Student: What catches my eye on this target is a phenylalanine on a surface helix, a broad, greasy ring offered to whatever docks there. The target is an SGNH hydrolase-type esterase domain-containing protein from the mussel Mytilus, and the binder is a minibinder of 85 residues. Here are the two chains.
Target: MEKSLYGKNLHVTLLGHSLIRRLNRFMNSCDGFDNLRLLKSNFLINCRAQGGLTVARLAQQKQLCTFRYHPHIIVLQIGGNDAASRRTNASQIAQDIFAFPMYILYDLSVNHVIIEQLLYRSESVTYGGYNDKVIQIKTPLPEKIKEHDENAISFLAQP
Starting binder: SKEKRYEIKKLMSEIFIELIPLREASGDEETVNKIRDLVMSAGNNKDKLKKAIKLLKKFLSSENKKVVDLAEKIIDLIEKYIKIV

The two are predicted to dock like this:
């Protein structure tokens, strides 16, 4: 009944690295969290994850952006593995991350992109200053979104 | 003119995406960042776009075929951008 009245499902793809993979496993293995507890008549959640994914790898592996069912929304979680390298520059990573919302909107014709915040990591497994670099990457993203189509790109910053 | 701005944004996004692997494969972060900045600030300025192409041509002599292929692709995209402005 509800499906026939609304007649549409919003397809949401979570695209990212190991954190998206772990989320997918949690959704599949924990009762009550299937589809992120959203009604499938309204939303269909799909996960695309590759361990170790960097912005350069995503740019080269465009098959990760080839979908059986075209998503209305993409949640992008990328940049954590780039930040894990001591040799990378935070400002450059932020600029590279923002290239993908533009690509997703204009080349893939997806209606909306959500840039997921980078999460802190244990500095014992990364390096001292990793989380400060994460802050430096996150800081310019809201301003970059303001400079573009604010209705089609969102930043998910809430810890 | 909205159609023109949309097409420019589409070309810019393709250029910025391809610059990422070019930076990685070439190891020449400084040159790639100069190219990105020229395209980012170009708007309707053909001279900035032509300067970006000039910088990209330096990669065409690389022994790394991936670098050459990426540079050629980006040049083609910038040439399309020039034709619009």
């Amino acid at each position: 009944m509800e499906k026939s009245l609304y007649g549409k499902n919003l397809h949401v793809t979570l695209l990212g690295h190991s954190l998206i993979r772990r989320l997918n496993r949690f959704m599949n293995s924990c009762d009550g969290f299937d589809n992120l507890r959203l009604l499938k008549s309204n939303f269909l959640i799909n996960c695309r994850a590759q361990g170790g994914l960097t912005v350069a790898r995503l740019a080269q592996q465009k098959q990760l952006c080839t979908f059986r069912y075209h998503p209305h929304i993409i949640v992008l979680q990328i940049g954590g593995n780039d930040a894990a390298s001591r040799r990378t520059n935070a400002s450059q990573i932020a600029q590279d991350i923002f290239a993908f919302p533009m690509y997703i909107l204009y080349d893939l014709s997806v209606n909306h992109v959500i840039i997921e915040q980078l999460l802190y990591r244990s500095e014992s497994v990364t390096y001292g200053g990793y989380n400060d670099k994460v802050i430096q990457i996150k800081t310019p993203l809201p301003e970059k979104i303001k400079e573009h189509d604010e209705n089609a790109i969102s930043f998910l910053a809430q810890p | 003119s909205k159609e023109k701005r949309y097409e420019i944004k589409k070309l810019m996004s393709e250029i910025f995406i391809e610059l990422i692997p070019l930076r990685e494969a070439s190891g020449d972060e400084e040159t790639v960042n100069k190219i990105r900045d020229l395209v980012m600030s170009a708007g309707n300025n053909k001279d900035k776009l032509k300067k970006a192409i000039k910088l990209l041509k330096k990669f065409l002599s690389s022994e790394n075929k991936k670098v050459v292929d990426l540079a050629e692709k980006i040049i083609d995209l910038i040439e399309k951008y020039i034709k619009i402005v």
The ring is the target's F100. What surrounds it?

Tutor: Small and greasy neighbours, A56, A59, A99 and Y103, then a polar side with Q92, Q95 and D96, and a far end with Y106, D107 and E150. In the starting model, binder helix 1 lies over most of this, with I17 and I20 both touching F100, while helix 2 reaches the glutamines. Keep in mind that nobody has measured binding here: every structure and every effect we discuss is computed by a structure prediction model.

Student: The first mutant is E24K/R36Q, on helices 1 and 2. What does it do?

Tutor: Predicted binding is reduced, so the starting design remains the current lead. There, the binder's E24 hydrogen-bonds to the target's Q60, and R36 hydrogen-bonds to Q95 and lies against it. With both mutations the model finds no reliable placement. Losing polar partners for the two glutamines may be the cause, but the pair can't be separated.

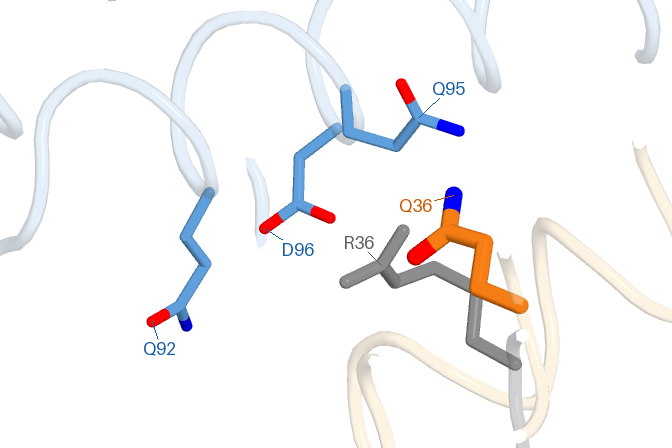
Binder mutation R36Q near target residues Q92, Q95 and D96, with the old side chain in gray, the new one in orange and the target in blue. Dashes in these pictures mark polar contacts in a single prediction; the description keeps to bonds found in a majority of the models.

Student: Next is I20G/R36I. Does the complex tolerate it?

Tutor: No, the mutant is predicted to destabilize the complex severely, and the lead is unchanged. I20, on helix 1, touches the target's V55, A56, D96 and F100. Glycine has no side chain to fill that space, which probably matters, though R36I also removes the arginine beside Q95. No dependable pose remains.

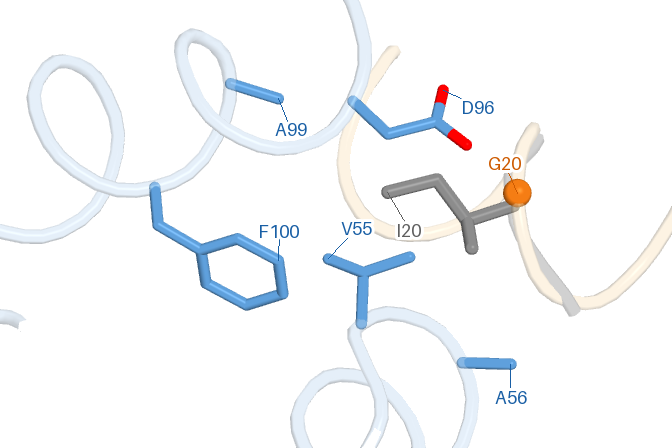
Binder mutation I20G, laid onto the earlier design's pose, near target residues V55, A56, D96, A99 and F100.

Student: Now three mutations on helix 1: S13G/E14I/I17V.

Tutor: This one is expected to help, and all three mutations carry forward into a new current lead. E14 sits close to the target's D107, two negative charges side by side. I14 instead rests on Y103 and D107, so relief of that repulsion is a likely reason. V17 keeps all of I17's contacts, with A59, A99, F100 and Y103, while G13 only grazes A99, M102 and Y103. The three shares are not resolved.

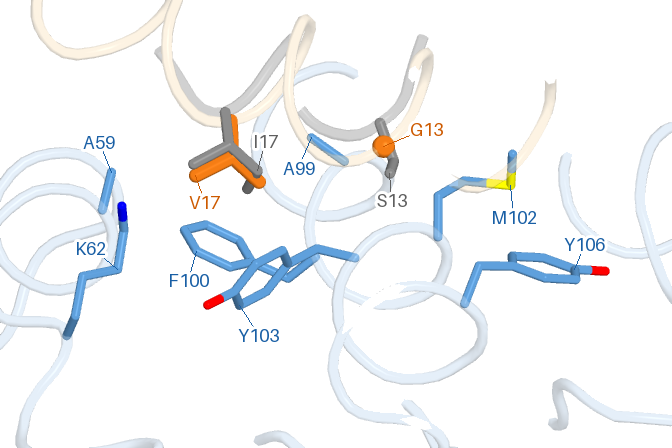
Binder mutations I17V and S13G near target residues A59, K62, A99, F100, M102, Y103 and Y106.

Student: On that lead, what about M12F/E24K?

Tutor: The modelled interaction gets weaker, so the lead stays put. Neither M12 nor F12 holds a steady contact with the target. K24 gives up the hydrogen bond to Q60 and merely brushes A56. The binder's E18 also loses its salt bridge with the target's K62, and I14 loses Y103. Fewer polar and charged pairings plausibly explain the drop.

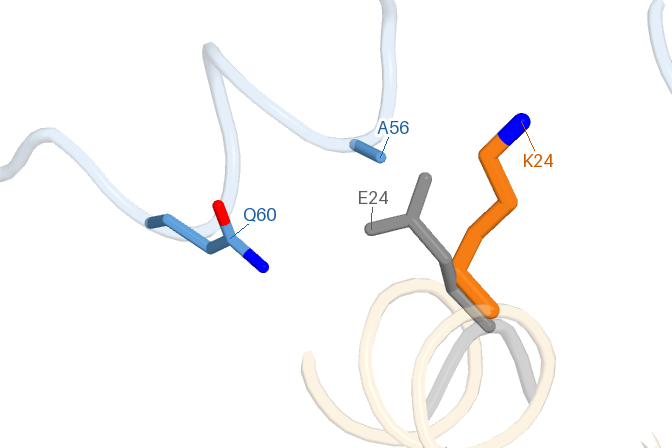
Binder mutation E24K near target residues A56 and Q60.

Student: E24K comes back, this time as E18D/E24K. Same story?

Tutor: No, here predicted binding is improved, and both mutations join the current lead. On contacts alone that is surprising: D18 no longer reaches K62, and K24 again trades Q60 for a faint touch on A56. The gain lies elsewhere, where the binder's K9 now forms a salt bridge with the target's E150. That opposite-charge pair may compensate, but the contacts don't settle which mutation helps.

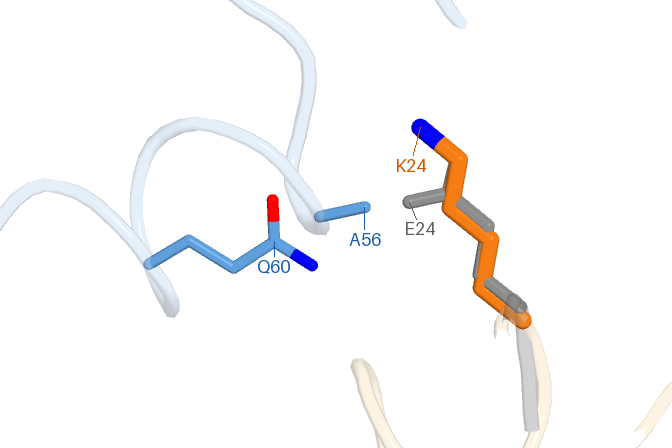
Binder mutation E24K, from the mutant E18D/E24K, near target residues A56 and Q60.

Student: Then K10L/G13M/V17R/M40Q, three on helix 1 and one on helix 2?

Tutor: It is expected to hurt badly, and the lead is kept. In that lead K10 lies along Y106 and D107, V17 nestles among A59, A99, F100 and Y103, and M40 touches H148. The mutant has no trustworthy pose. V17R, which puts a long charged chain in a greasy spot, is a reasonable suspect, not a proven one.

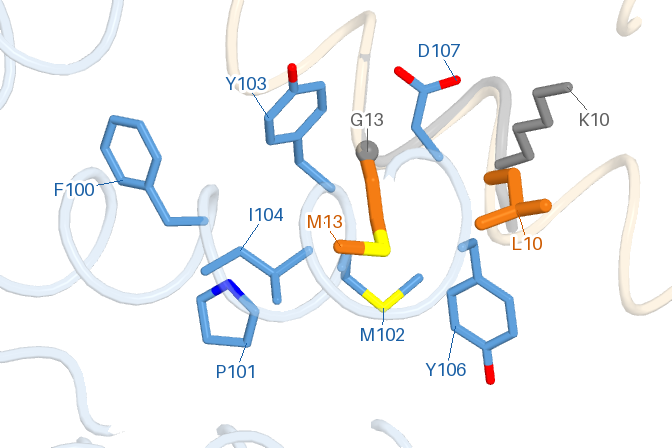
Binder mutations K10L and G13M, laid onto the earlier design's pose, near target residues F100 to I104, Y106 and D107.

Student: What about I8V/M12F/R36Q?

Tutor: The modelled interaction gets much weaker, and nothing carries forward. Q36 does hydrogen-bond to the target's Q92, but it gives up R36's contact with Q95. Residues 8 and 12 touch nothing steadily, before or after. Meanwhile F16 and V17 lose A99, and I20 loses F100. That shrinking greasy contact probably outweighs one new hydrogen bond.

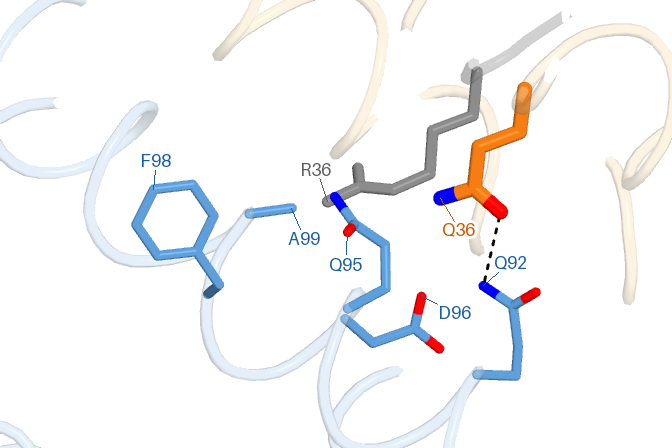
Binder mutation R36Q, from the mutant I8V/M12F/R36Q, near target residues Q92, Q95, D96, F98 and A99.

Student: And K10I/R23M/N33G?

Tutor: A large loss is predicted, leaving the lead as it was. R23 pairs with the target's D96 and also rests on Q92, N33 hydrogen-bonds to Q92, and K10 lies by Y106 and D107. The mutations remove two positive charges facing acidic residues, a likely reason that the pose is no longer defined.

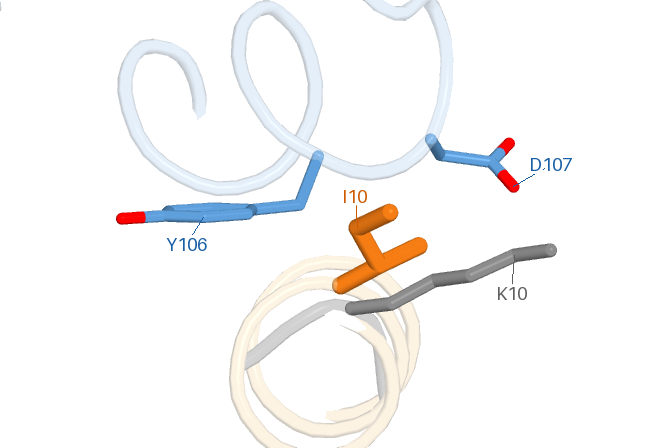
Binder mutation K10I, laid onto the earlier design's pose, near target residues Y106 and D107.

Student: K9D/E29F/N33S flips a charge. What happens?

Tutor: The complex is predicted to be strongly destabilized, and the lead holds. K9 touches M102 and Y106 and makes the salt bridge with E150; aspartate would set negative against negative there, which fits the result. N33S also alters the partner of Q92, while E29 only skims that residue. The model gives no firm placement, so the blame stays shared.

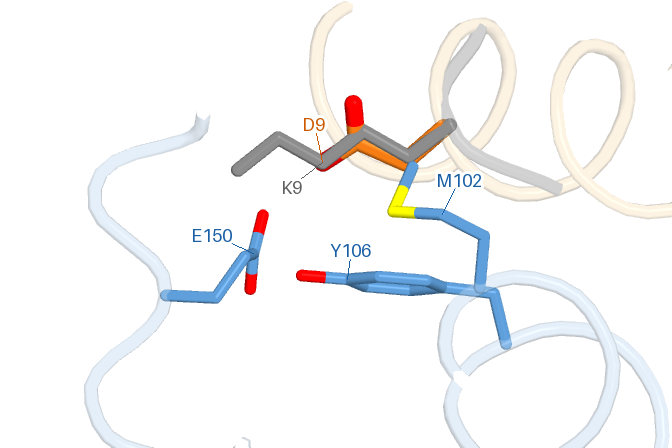
Binder mutation K9D, laid onto the earlier design's pose, near target residues M102, Y106 and E150.

Student: Y6A/I20L/D37W mixes a big cut, a subtle swap and a bulky addition.

Tutor: Predicted binding is greatly reduced, with no change of lead. Y6 rests on the target's Y106 and hydrogen-bonds to its backbone; alanine can offer neither the ring nor the hydroxyl, a probable cost. I20L keeps the greasy character, and D37 has no steady contact to lose. Again no secure pose emerges to show what each one does.

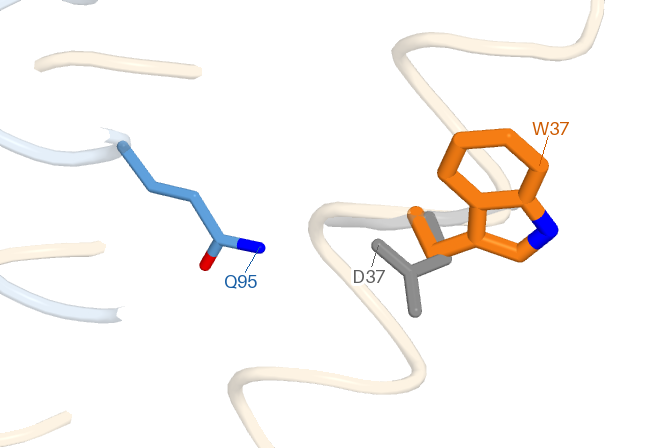
Binder mutation D37W, laid onto the earlier design's pose, near target residue Q95.

Student: Suppose the ring stays, in Y6F/K10N/R23T/R36H?

Tutor: That is still expected to hurt a great deal, and the lead survives. F6 keeps the aromatic ring but not the hydroxyl that bonds to Y106's backbone. K10N and R23T remove positive charges near D107 and D96, perhaps the heavier loss, and R36H changes the neighbour of Q95. The binding pose is lost in the model.

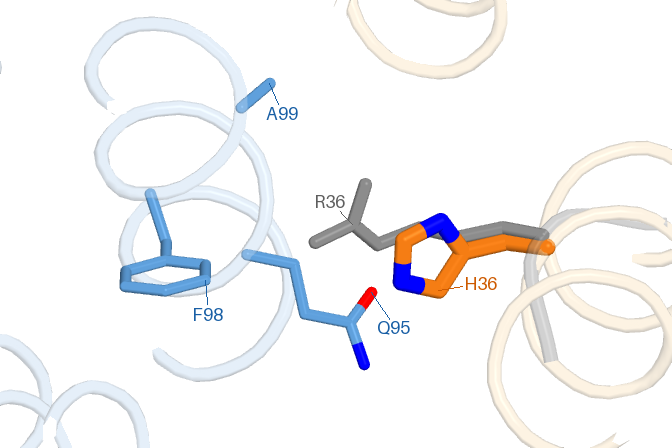
Binder mutation R36H, laid onto the earlier design's pose, near target residues Q95, F98 and A99.

Student: I14L/V17A/E29Q/R36K looks gentler.

Tutor: Yet the modelled interaction gets far weaker, and the lead remains. I14 sits on D107, V17 on its four-residue patch, R36 on Q95, and E29 barely meets Q92. V17A leaves less side chain to cover A59, A99, F100 and Y103, which may contribute. With no reliable pose, the contacts can't say how much.

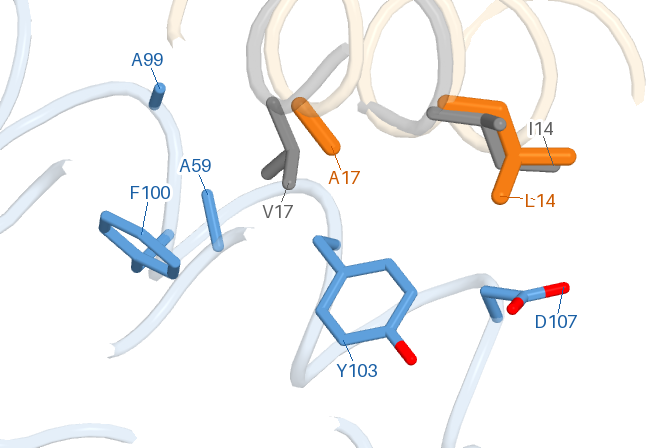
Binder mutations V17A and I14L, laid onto the earlier design's pose, near target residues A59, A99, F100, Y103 and D107.

Student: Could a larger ring suit F100, as in I20Y/P21T/M40T?

Tutor: Not in this mutant: a steep loss is predicted, and the lead is retained. I20 touches A56, A59, D96 and F100, P21 lies on Q60, and M40 on H148. Tyrosine is much bulkier than isoleucine and may simply not fit, but the other two mutations also change contact residues, and the pose is uncertain.

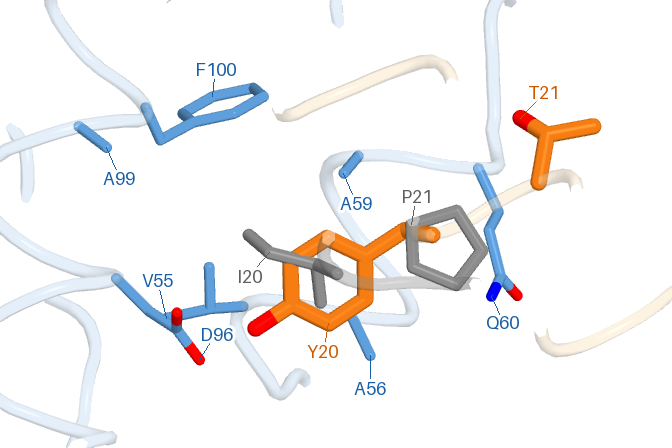
Binder mutations I20Y and P21T near target residues V55, A56, A59, Q60, D96, A99 and F100.

Student: Y6R/K9H/R36P next.

Tutor: It is predicted to destabilize the complex heavily, so the lead is untouched, even though many contacts persist. R6 still rests on Y106, P36 on Q95, and H9 hydrogen-bonds to Y106 and touches H148. What goes is K9's salt bridge with E150, Y6's bond to Y106's backbone and I20's contact with F100. Proline is also a poor fit within a helix, which may add to the damage.

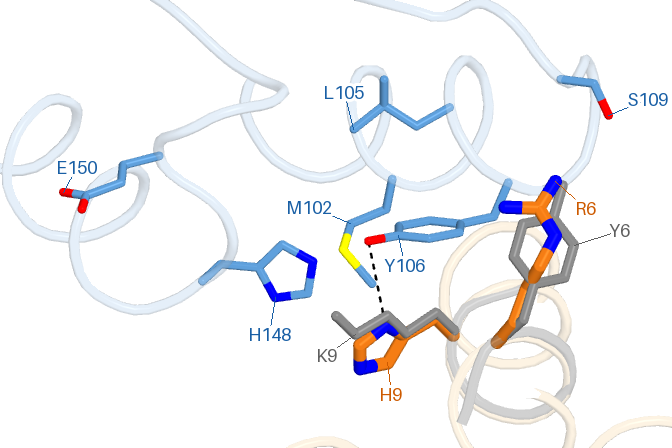
Binder mutations K9H and Y6R near target residues M102, L105, Y106, S109, H148 and E150.

Student: Only two now: G13D/E29D.

Tutor: Predicted binding is again sharply reduced, and the lead doesn't move. G13 grazes A99, M102 and Y103, so a charged aspartate in that mostly greasy setting is the likelier problem. E29D keeps its charge at a position that hardly touches Q92. The model offers no convincing pose to confirm this.

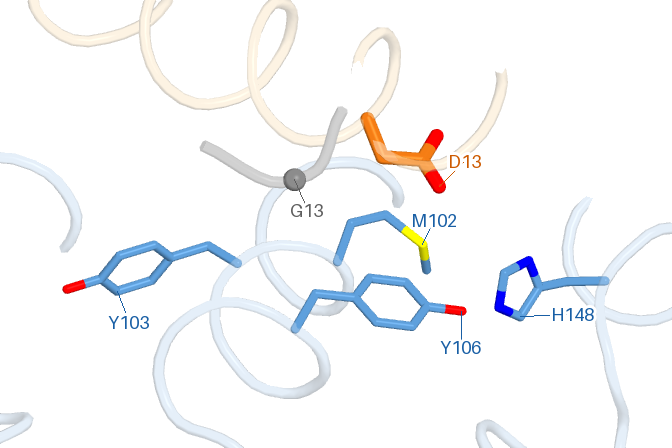
Binder mutation G13D near target residues M102, Y103, Y106 and H148.

Student: And I14V/R23Q?

Tutor: This is expected to hurt severely, and the lead stands. V14 does well on paper, touching Y103 as well as D107. Q23, however, has no charge to pair with D96 and just brushes Q92, a plausible main cause. K9's salt bridge with E150 and N33's hydrogen bond to Q92 vanish too.

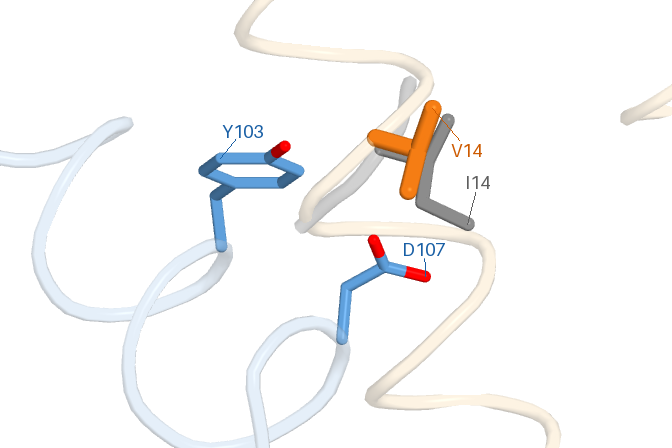
Binder mutation I14V near target residues Y103 and D107.

Student: I14W/I20M/E29Q/K66R?

Tutor: The complex is predicted to be much less stable, and the lead is kept. I14 rests on D107 and I20 on the patch around F100, whereas E29 and K66 make only faint contacts with Q92 and Q60. Tryptophan's bulk at position 14 may be hard to house, but no clear pose is left to test that.

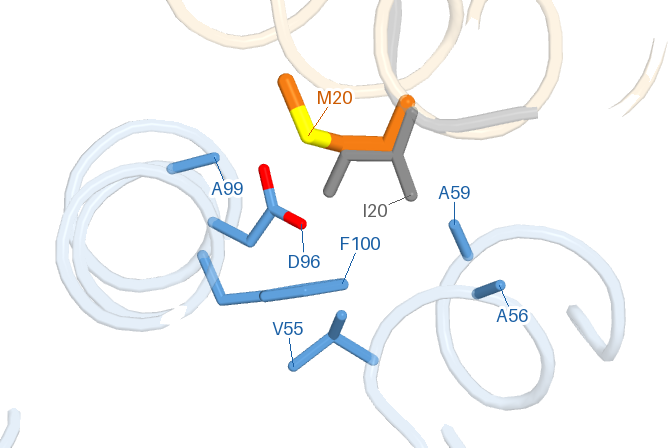
Binder mutation I20M, laid onto the earlier design's pose, near target residues V55, A56, A59, D96, A99 and F100.

Student: M12F and R36Q return in M12F/F16L/R36Q/I78T. Does the company matter?

Tutor: It appears to: the modelled interaction gets stronger, and all four mutations enter the lead. F12 now touches F98, M102 and H148. Q36 hydrogen-bonds to Q92 and D96 while staying on Q95, and D37 gains a hydrogen bond to Q95. L16 keeps A99, M40 reaches F98, and T78 touches nothing steadily. Leucine's smaller size may make room for this arrangement, but no mutant isolates F16L.

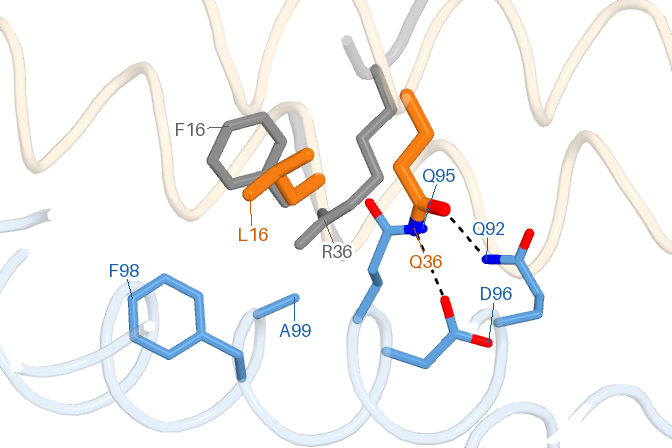
Binder mutations R36Q and F16L near target residues Q92, Q95, D96, F98 and A99.

Student: So which design finishes best?

Tutor: That last mutant, predicted to bind far better than the starting design, with a confidently modelled interface.
Final binder: SKEKRYEIKKLFGIILVDLIPLRKASGDEETVNKIQDLVMSAGNNKDKLKKAIKLLKKFLSSENKKVVDLAEKIIDLTEKYIKIV

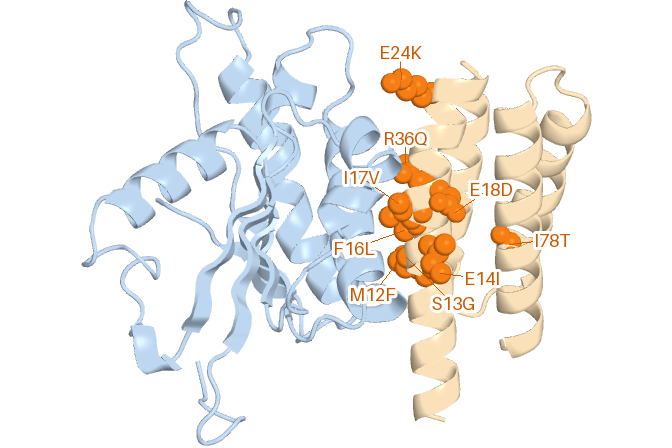
The whole final complex, with the target in pale blue, the binder in pale orange and the side chains that differ from the start as orange spheres.

Student: What does this target want from a binder, then?

Tutor: The predictions favor a helix with a compact greasy face over A56, A59, A99, F100 and Y103. Valine at 17 and isoleucine at 20 serve there; arginine or alanine at 17, and glycine, leucine, tyrosine or methionine at 20, appear only in losing mutants, always alongside other mutations. Isoleucine at 14 suits the space by Y103 and D107 better than a negative charge seems to.

Around that face, they favor positive charge opposite the target's acids: K9 for E150, R23 for D96 and K10 near D107. Y6 supplies both a ring and a hydroxyl at Y106. On helix 2, N33 and Q36 serve the polar strip of Q92, Q95 and D96.

What to avoid is negative charge at 9, 13 or 14, and bulk or polarity pushed into the greasy patch. Some lessons stay conditional: M12F and R36Q lose in earlier mutants and win only together with F16L and I78T, and E24K wins only beside E18D. For those positions, the predictions favor judging the combination, not the single residue.